Biochemist: The target is a DUF1687 domain-containing protein from leotiomyceta: MFKRLFGEHGAKNVVTLFHKPSSQASTRVLTLLKQTHAQSAATATGDQASSHDAQSKAERADFELDVTEAPPTSDQLKNIMEYLGGASAASKVVTGASSEIDALRRLQADGNTFQRPLVVNWNSGRAVVGENESEILSLLKKSAESS

The starting antibody Fv is: VH: EVQLVQSGPELKKPGASVKVSCKASGYDSTIYSINWVRQAPGQGLEWMGWIITETGQATYADDFKGRFVFSLDTSVSTAYLQISSLKAEDTAVYYCERDENFDNWGQGTLVTVSS VL: DIQVTQSPSSLSASVGDRVTITCITSTDINHHLNWYQQKPGKVPKLLISGASNLQPGVPSRFSGSGSGTDFTLTISSLQPEDVATYYCLQENSFPVTFGQGTKVEIK

The two are predicted to dock like this:
Amino acid sequence: MFKRLFGEHGAKNVVTLFHKPSSQASTRVLTLLKQTHAQSAATATGDQASSHDAQSKAERADFELDVTEAPPTSDQLKNIMEYLGGASAASKVVTGASSEIDALRRLQADGNTFQRPLVVNWNSGRAVVGENESEILSLLKKSAESS
Amino acid sequence: EVQLVQSGPELKKPGASVKVSCKASGYDSTIYSINWVRQAPGQGLEWMGWIITETGQATYADDFKGRFVFSLDTSVSTAYLQISSLKAEDTAVYYCERDENFDNWGQGTLVTVSS
Amino acid sequence: DIQVTQSPSSLSASVGDRVTITCITSTDINHHLNWYQQKPGKVPKLLISGASNLQPGVPSRFSGSGSGTDFTLTISSLQPEDVATYYCLQENSFPVTFGQGTKVEIK
């Protein structure tokens, strides 16, 4: 359950990539996330920042990267669709789906219907379908003033 | 058109088990689910969950997690509902339904649980 | 769970009357609502899918309307063979939920 990773222990943000190794787009996203994670980890252990590096560090949260080839659980699928605008997001997440229940049924019948790459920040409730770098980097940043 | 034929009525004692079958004439390669629906005497329809015919993955409504098990035998084009530890409140007609157009119901199976 | 509230729970009308049955859902379900007819001793039969799509072989006196949270089944001119209990079903969100039913009788 995603709550146990976020709970009372002050856990880091958890970012999951639903990865498809055969997809060049998904591999590019994996590379981006690994590079950003390494930069975040180095920042967390180092106390050295120039003013440019400090600004970049201040805009990015430290996070735990989870890469999976497994399909989402039913709870994960529901949350992903909610993050993307509710049940109307079904077709963005699962090919051909017209509703949340249709998406779950289709996914259970054929895992290849699930769109990948798909990046989720479980703690901020944000998701990105596809490989748009600026959207993915925005997903990794601290919240802006708009909620 | 696919026809669904269910097994005959069952009379059981509390604590027993029952297995209701739902035989489909002619599966095809499209993605289908078999839904199970309960109707207690004089009551409304209650969705129990489904099983995906392609993968055998079952999904249950909350009230039906536990004693209710959906399964398939694809070699005979048959879905099953098994109810263990039967209670008097399990007395109902149980329907299977194919969700392609939601107009393909089995004839129902009456399960009566009585001491 | 999405609650589906069906009204009335029963009604009695004369042959030829216009009959309306409503379903109200606790959240927006777009058009993912179906209407079923169950005649006494018979299996349920799908009348209307997707709020308004009349199924093949269903008489044209049946119609469905609505979207979002408010849905209506209409029988424009009630016939003796329409004596049944009518159910709505939402299939937008897990779990699938039925309304409690509307029993229709002839005076």

Structural biologist: All the structures and changes in binding here are predictions, not measurements.

Biochemist: I number each chain sequentially, with H: for heavy, L: for light and no prefix for the target. Can a variant with H:T55→L and H:D99→L out-bind the starting design, our baseline?

Structural biologist: No, it is predicted to fall short. H:T55 hydrogen-bonds to the backbone of Q108 and touches A109, while H:D99 forms a salt bridge with R105. Leucine can make neither polar bond, and the variant has no reliable placement. Either mutation could be responsible.

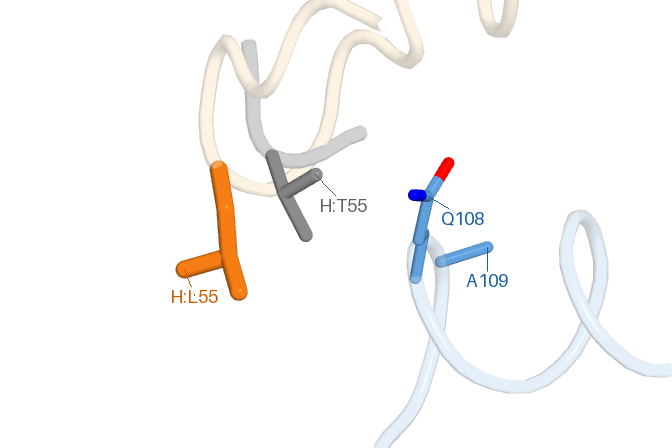
H:T55→L near Q108 and A109, overlaid on the earlier pose, with the old side chain gray, the new one orange and target residues blue. Dashes in these pictures mark polar contacts in a single prediction; a bond that most other predictions lack is treated as absent in the text.

Biochemist: Tell me if H:T59→Y compromises binding.

Structural biologist: Yes, predicted binding is badly compromised. Threonine hydrogen-bonds to Q108, and with tyrosine the docking becomes uncertain. Perhaps the larger ring cannot settle into this version of the interface.

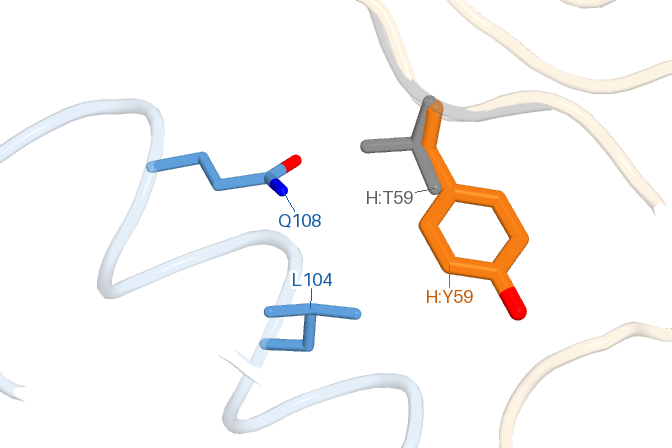
H:T59→Y near L104 and Q108, overlaid on the earlier pose.

Biochemist: How does H:S33→D fare against the baseline?

Structural biologist: Far worse, by prediction. This CDR-H1 serine rests against R105, so an acid looks like a natural partner, yet no convincing complex emerges. Stripping water from the carboxylate may cost more than the pairing returns.

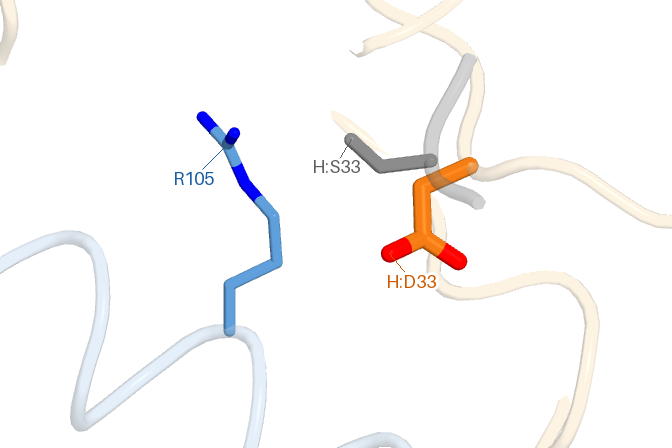
H:S33→D beside R105, overlaid on the earlier pose.

Biochemist: Would you keep L:N92→D or drop it?

Structural biologist: Drop it; modelled binding suffers. This CDR-L3 asparagine makes backbone-to-backbone hydrogen bonds with E100 and I101. Aspartate could in principle keep them, but its placement is unclear. Repulsion from E100 is one possibility.

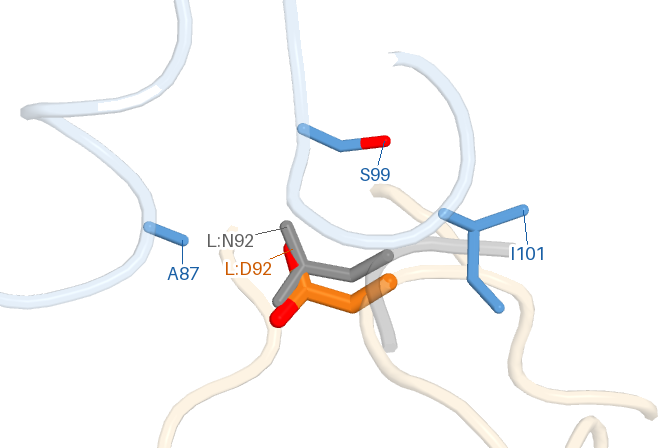
L:N92→D with A87, S99 and I101.

Biochemist: Is binding better after L:F94→Y, or not?

Structural biologist: It's predicted to be worse. The CDR-L3 phenylalanine only grazes E100, I101 and L104. The tyrosine variant has no dependable pose, so the contacts don't explain the loss.

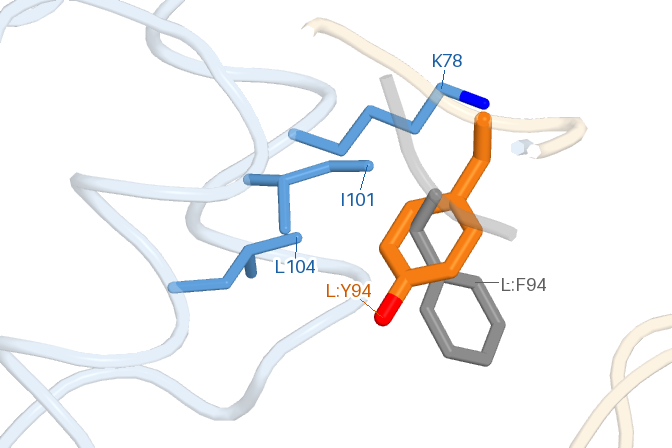
L:F94→Y with K78, I101 and L104.

Biochemist: Is H:S33→L together with L:N92→G a favourable change?

Structural biologist: Yes, the prediction is favourable, and the pair enters the baseline. H:L33 lies against R105 as serine did, while L:G92 keeps the backbone bond to E100 but loses that to I101. Elsewhere, L:E91 gains a salt bridge to R105, and L:F94 gains a backbone hydrogen bond to E100 and contact with L104. H:I52 and H:D99 stop packing against R105. Leucine may suit the arginine's hydrocarbon stem, and glycine may relax the loop, but this round cannot separate their effects.

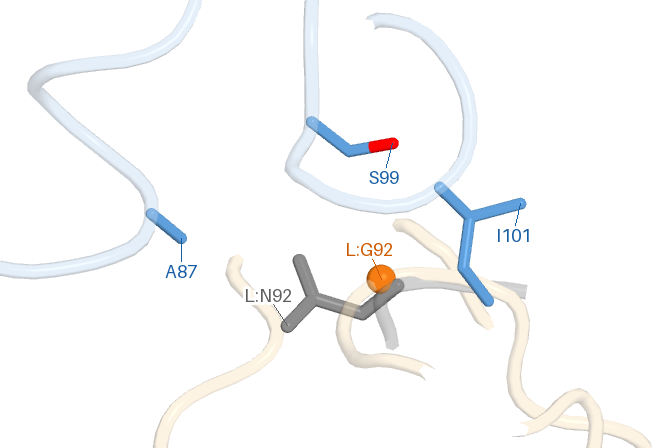
L:N92→G with A87, S99 and I101.

Biochemist: Can L:G92→F out-bind that new baseline?

Structural biologist: No, it falls far short in the prediction. Glycine bonds to the E100 backbone, whereas phenylalanine leaves no clear binding arrangement. A bulky ring probably fits poorly where the backbones approach.

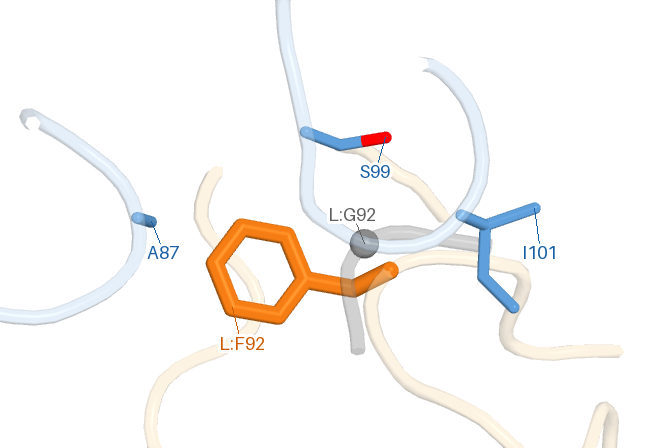
L:G92→F with A87, S99 and I101.

Biochemist: Tell me if L:E91→L compromises binding.

Structural biologist: It doesn't; it strengthens predicted binding and carries forward. This CDR-L3 position gives up its salt bridge to R105 but keeps a backbone hydrogen bond to S99, and H:I52 regains contact with R105. My inference is that a nonpolar side chain is easier to bury here than a charge, even a paired one.

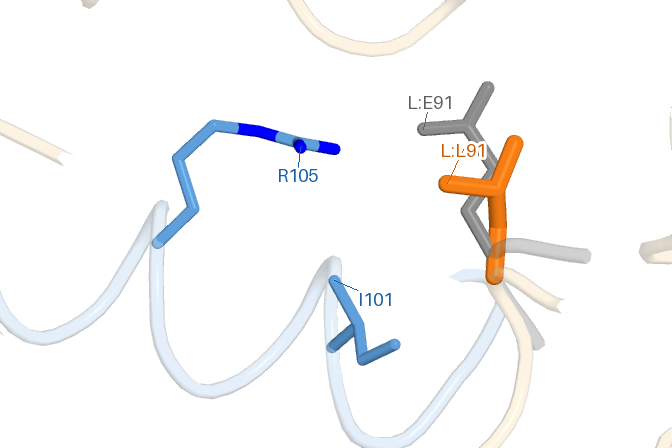
L:E91→L with I101 and R105.

Biochemist: How does L:F94→E fare?

Structural biologist: It is expected to fare far worse. Phenylalanine now leans on L104 and makes backbone hydrogen bonds to K78 and E100. The glutamate variant cannot be placed with confidence, plausibly because it puts a charge near both hydrophobic L104 and acidic E100.

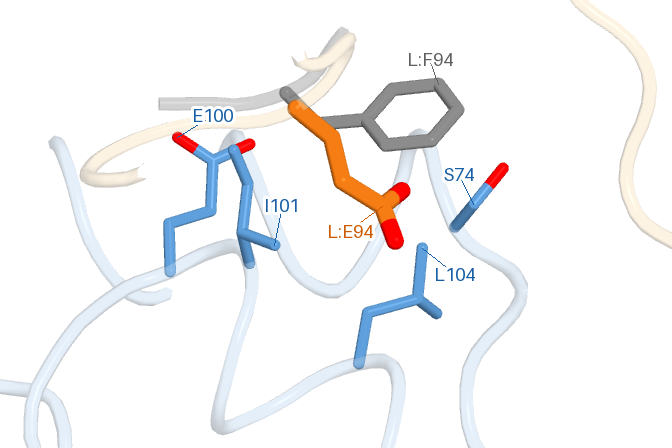
L:F94→E near E100, I101 and L104, overlaid on the earlier pose.

Biochemist: Would you keep or drop H:I52→V combined with L:F94→Y?

Structural biologist: Drop it; computed binding suffers. The shorter valine in CDR-H2 still meets Q108 and A109 but no longer reaches R105. Tyrosine retains phenylalanine's contacts and adds packing against E100, yet L:H32 loses contact with S98 and L:L91 loses its bond to S99. Tyrosine was also unfavourable alone, on the starting design, but either mutation could matter here.

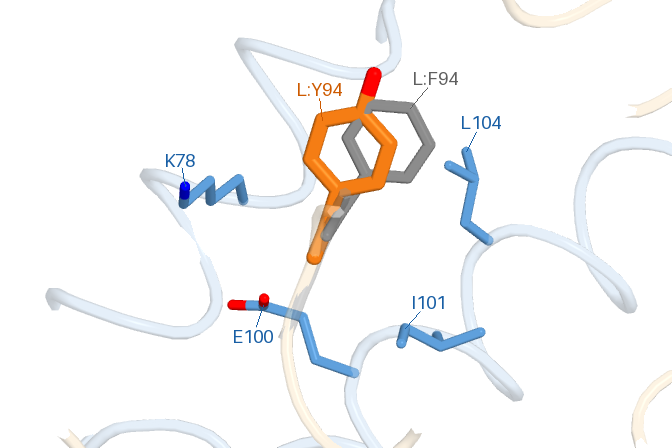
L:F94→Y with K78, E100, I101 and L104.

Biochemist: Is binding better after L:G92→Q?

Structural biologist: No, it's modelled as worse. Glutamine keeps the E100 backbone bond, restores the one to I101 and touches A87 and S99, while L:F94 picks up I101. Those gains don't explain the result. Glycine may allow a loop shape that is strained with larger residues.

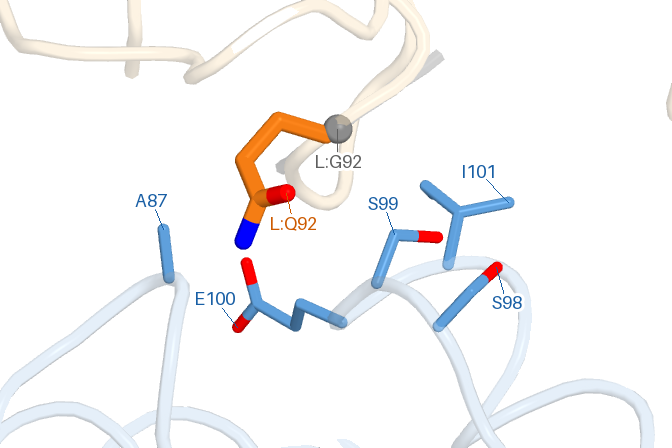
L:G92→Q with A87, S99, E100 and I101.

Biochemist: Is H:W50→L favourable?

Structural biologist: No, it is predicted to be highly unfavourable. This CDR-H2 tryptophan spans I101, L104 and R105 along a target helix and hydrogen-bonds to Q108. Leucine has neither the broad ring nor its hydrogen-bond donor, which probably explains why no settled pose appears.

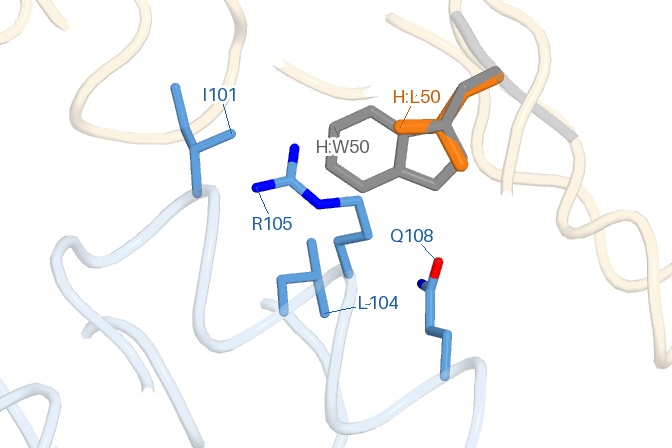
H:W50→L near I101, L104, R105 and Q108, overlaid on the earlier pose.

Biochemist: Can H:E54→D with L:S93→M out-bind the baseline?

Structural biologist: No, its predicted binding falls short. H:E54 only brushes A109, and aspartate makes no lasting contact. Methionine trades serine's hydrogen bond to E100 for packing against M81, G86, A87 and E100. L:F94 gains I101, but H:I52 loses R105 and L:L91 loses its S99 bond. The added surface may not repay the lost bonds, though neither mutation is tested alone.

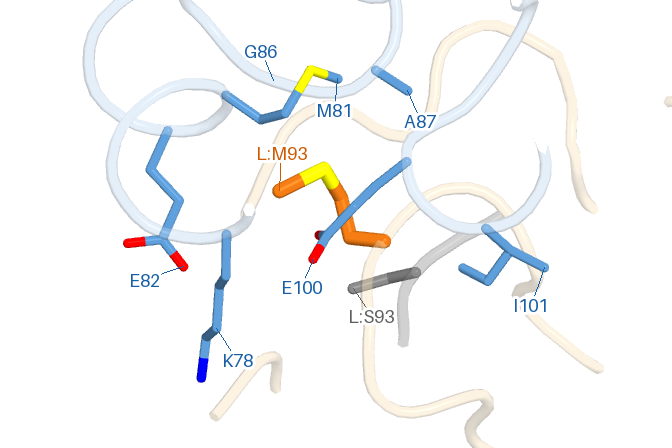
L:S93→M with M81, G86, A87 and E100.

Biochemist: Does H:E100→L compromise binding?

Structural biologist: Yes, computed binding weakens. The CDR-H3 glutamate rests against R105. Leucine reaches I101, L104 and R105, with a backbone hydrogen bond to the last, but the binder shifts. H:Y32 now meets L104 and Q108, and H:N101 bonds to R105, while H:W50 loses I101 and R105 and H:L33 loses R105. The new contacts seem to displace more useful ones.

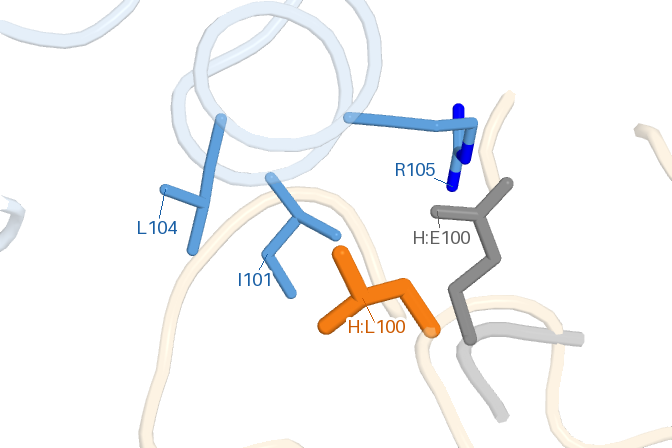
H:E100→L near I101, L104 and R105, with the old binder overlaid on the new pose.

Biochemist: How does H:T59→Y fare on the present baseline?

Structural biologist: It fares better in this prediction, so it stays. Tyrosine exchanges threonine's hydrogen bond to Q108 for packing against L104, and Q108 finds a backbone hydrogen bond with H:A58 instead. Framework residue H:K65 gains a salt bridge to D75 and L:F94 packs against K78, although H:I52 loses R105. The same mutation was far worse on the starting design, so the intervening mutations presumably let the interface accommodate the ring.

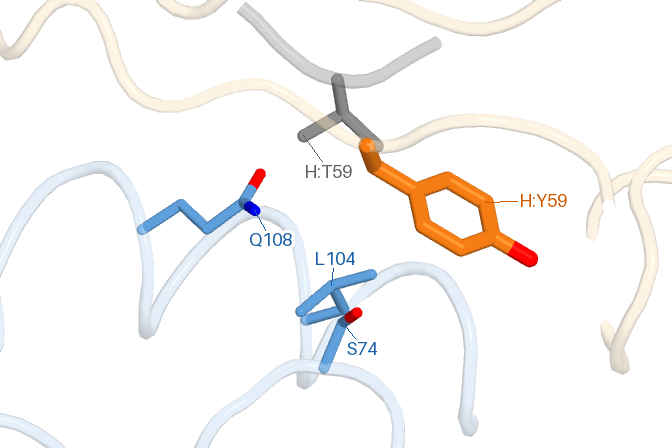
H:T59→Y with S74, L104 and Q108.

Biochemist: Would you keep H:W50→V with H:Q57→N?

Structural biologist: Drop it; predicted binding suffers greatly. Tryptophan covers I101, L104 and R105 and bonds to Q108, which H:Q57 also touches. With both shortened, the docking is unresolved. The earlier leucine result points toward the missing tryptophan, but asparagine may contribute.

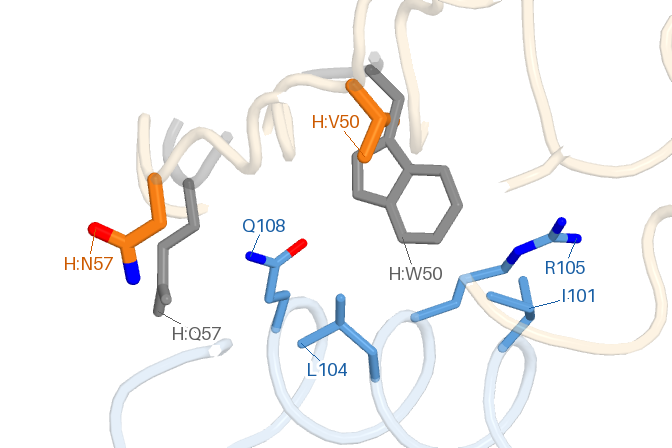
H:W50→V and H:Q57→N near I101, L104, R105 and Q108, overlaid on the earlier pose.

Biochemist: Which design comes out best overall?

Structural biologist: The one carrying H:S33→L, H:T59→Y, L:E91→L and L:N92→G. It is predicted to bind far better than the start, with moderate confidence in its interface. Its sequence is: VH: EVQLVQSGPELKKPGASVKVSCKASGYDSTIYLINWVRQAPGQGLEWMGWIITETGQAYYADDFKGRFVFSLDTSVSTAYLQISSLKAEDTAVYYCERDENFDNWGQGTLVTVSS VL: DIQVTQSPSSLSASVGDRVTITCITSTDINHHLNWYQQKPGKVPKLLISGASNLQPGVPSRFSGSGSGTDFTLTISSLQPEDVATYYCLQLGSFPVTFGQGTKVEIK

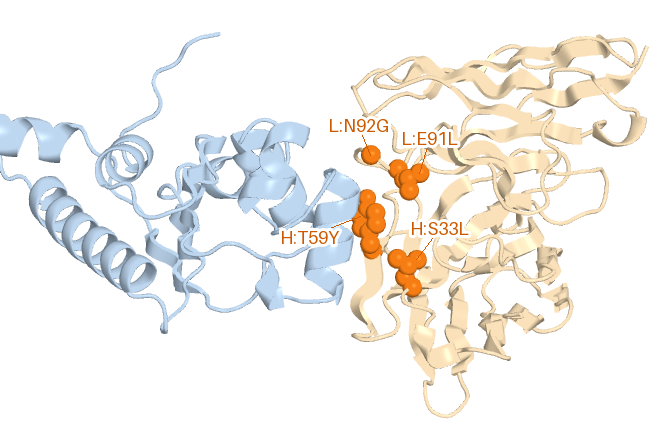
The final complex, with the target pale blue, the binder pale orange and side chains that differ from the start as orange spheres.

Biochemist: So what does this target want from a binder?

Structural biologist: The predictions favour nonpolar cover for the helix running from E100 to A109, edged with hydrogen bonds. The broad ring of H:W50 is central, with H:Y59 on L104, H:L33 on R105, L:V96 on I101, and L:F94 reaching from that helix to K78 and M81. At one end, H:W50, H:T55 and H:A58 hydrogen-bond to Q108, with H:I52 and H:Q57 alongside. At the other, small L:G92 and L:S93 bond to E100, and leucine is preferred to glutamate at L:91. H:K65 pairs with D75.

They disfavour shrinking H:W50, enlarging L:G92, making L:F94 more polar, and adding acids at H:33 or L:92. Extra contacts can come with weaker predicted binding, as when leucine at H:100 shifts the pose, and tyrosine at H:59 is favoured only in the design that already carries the other retained mutations.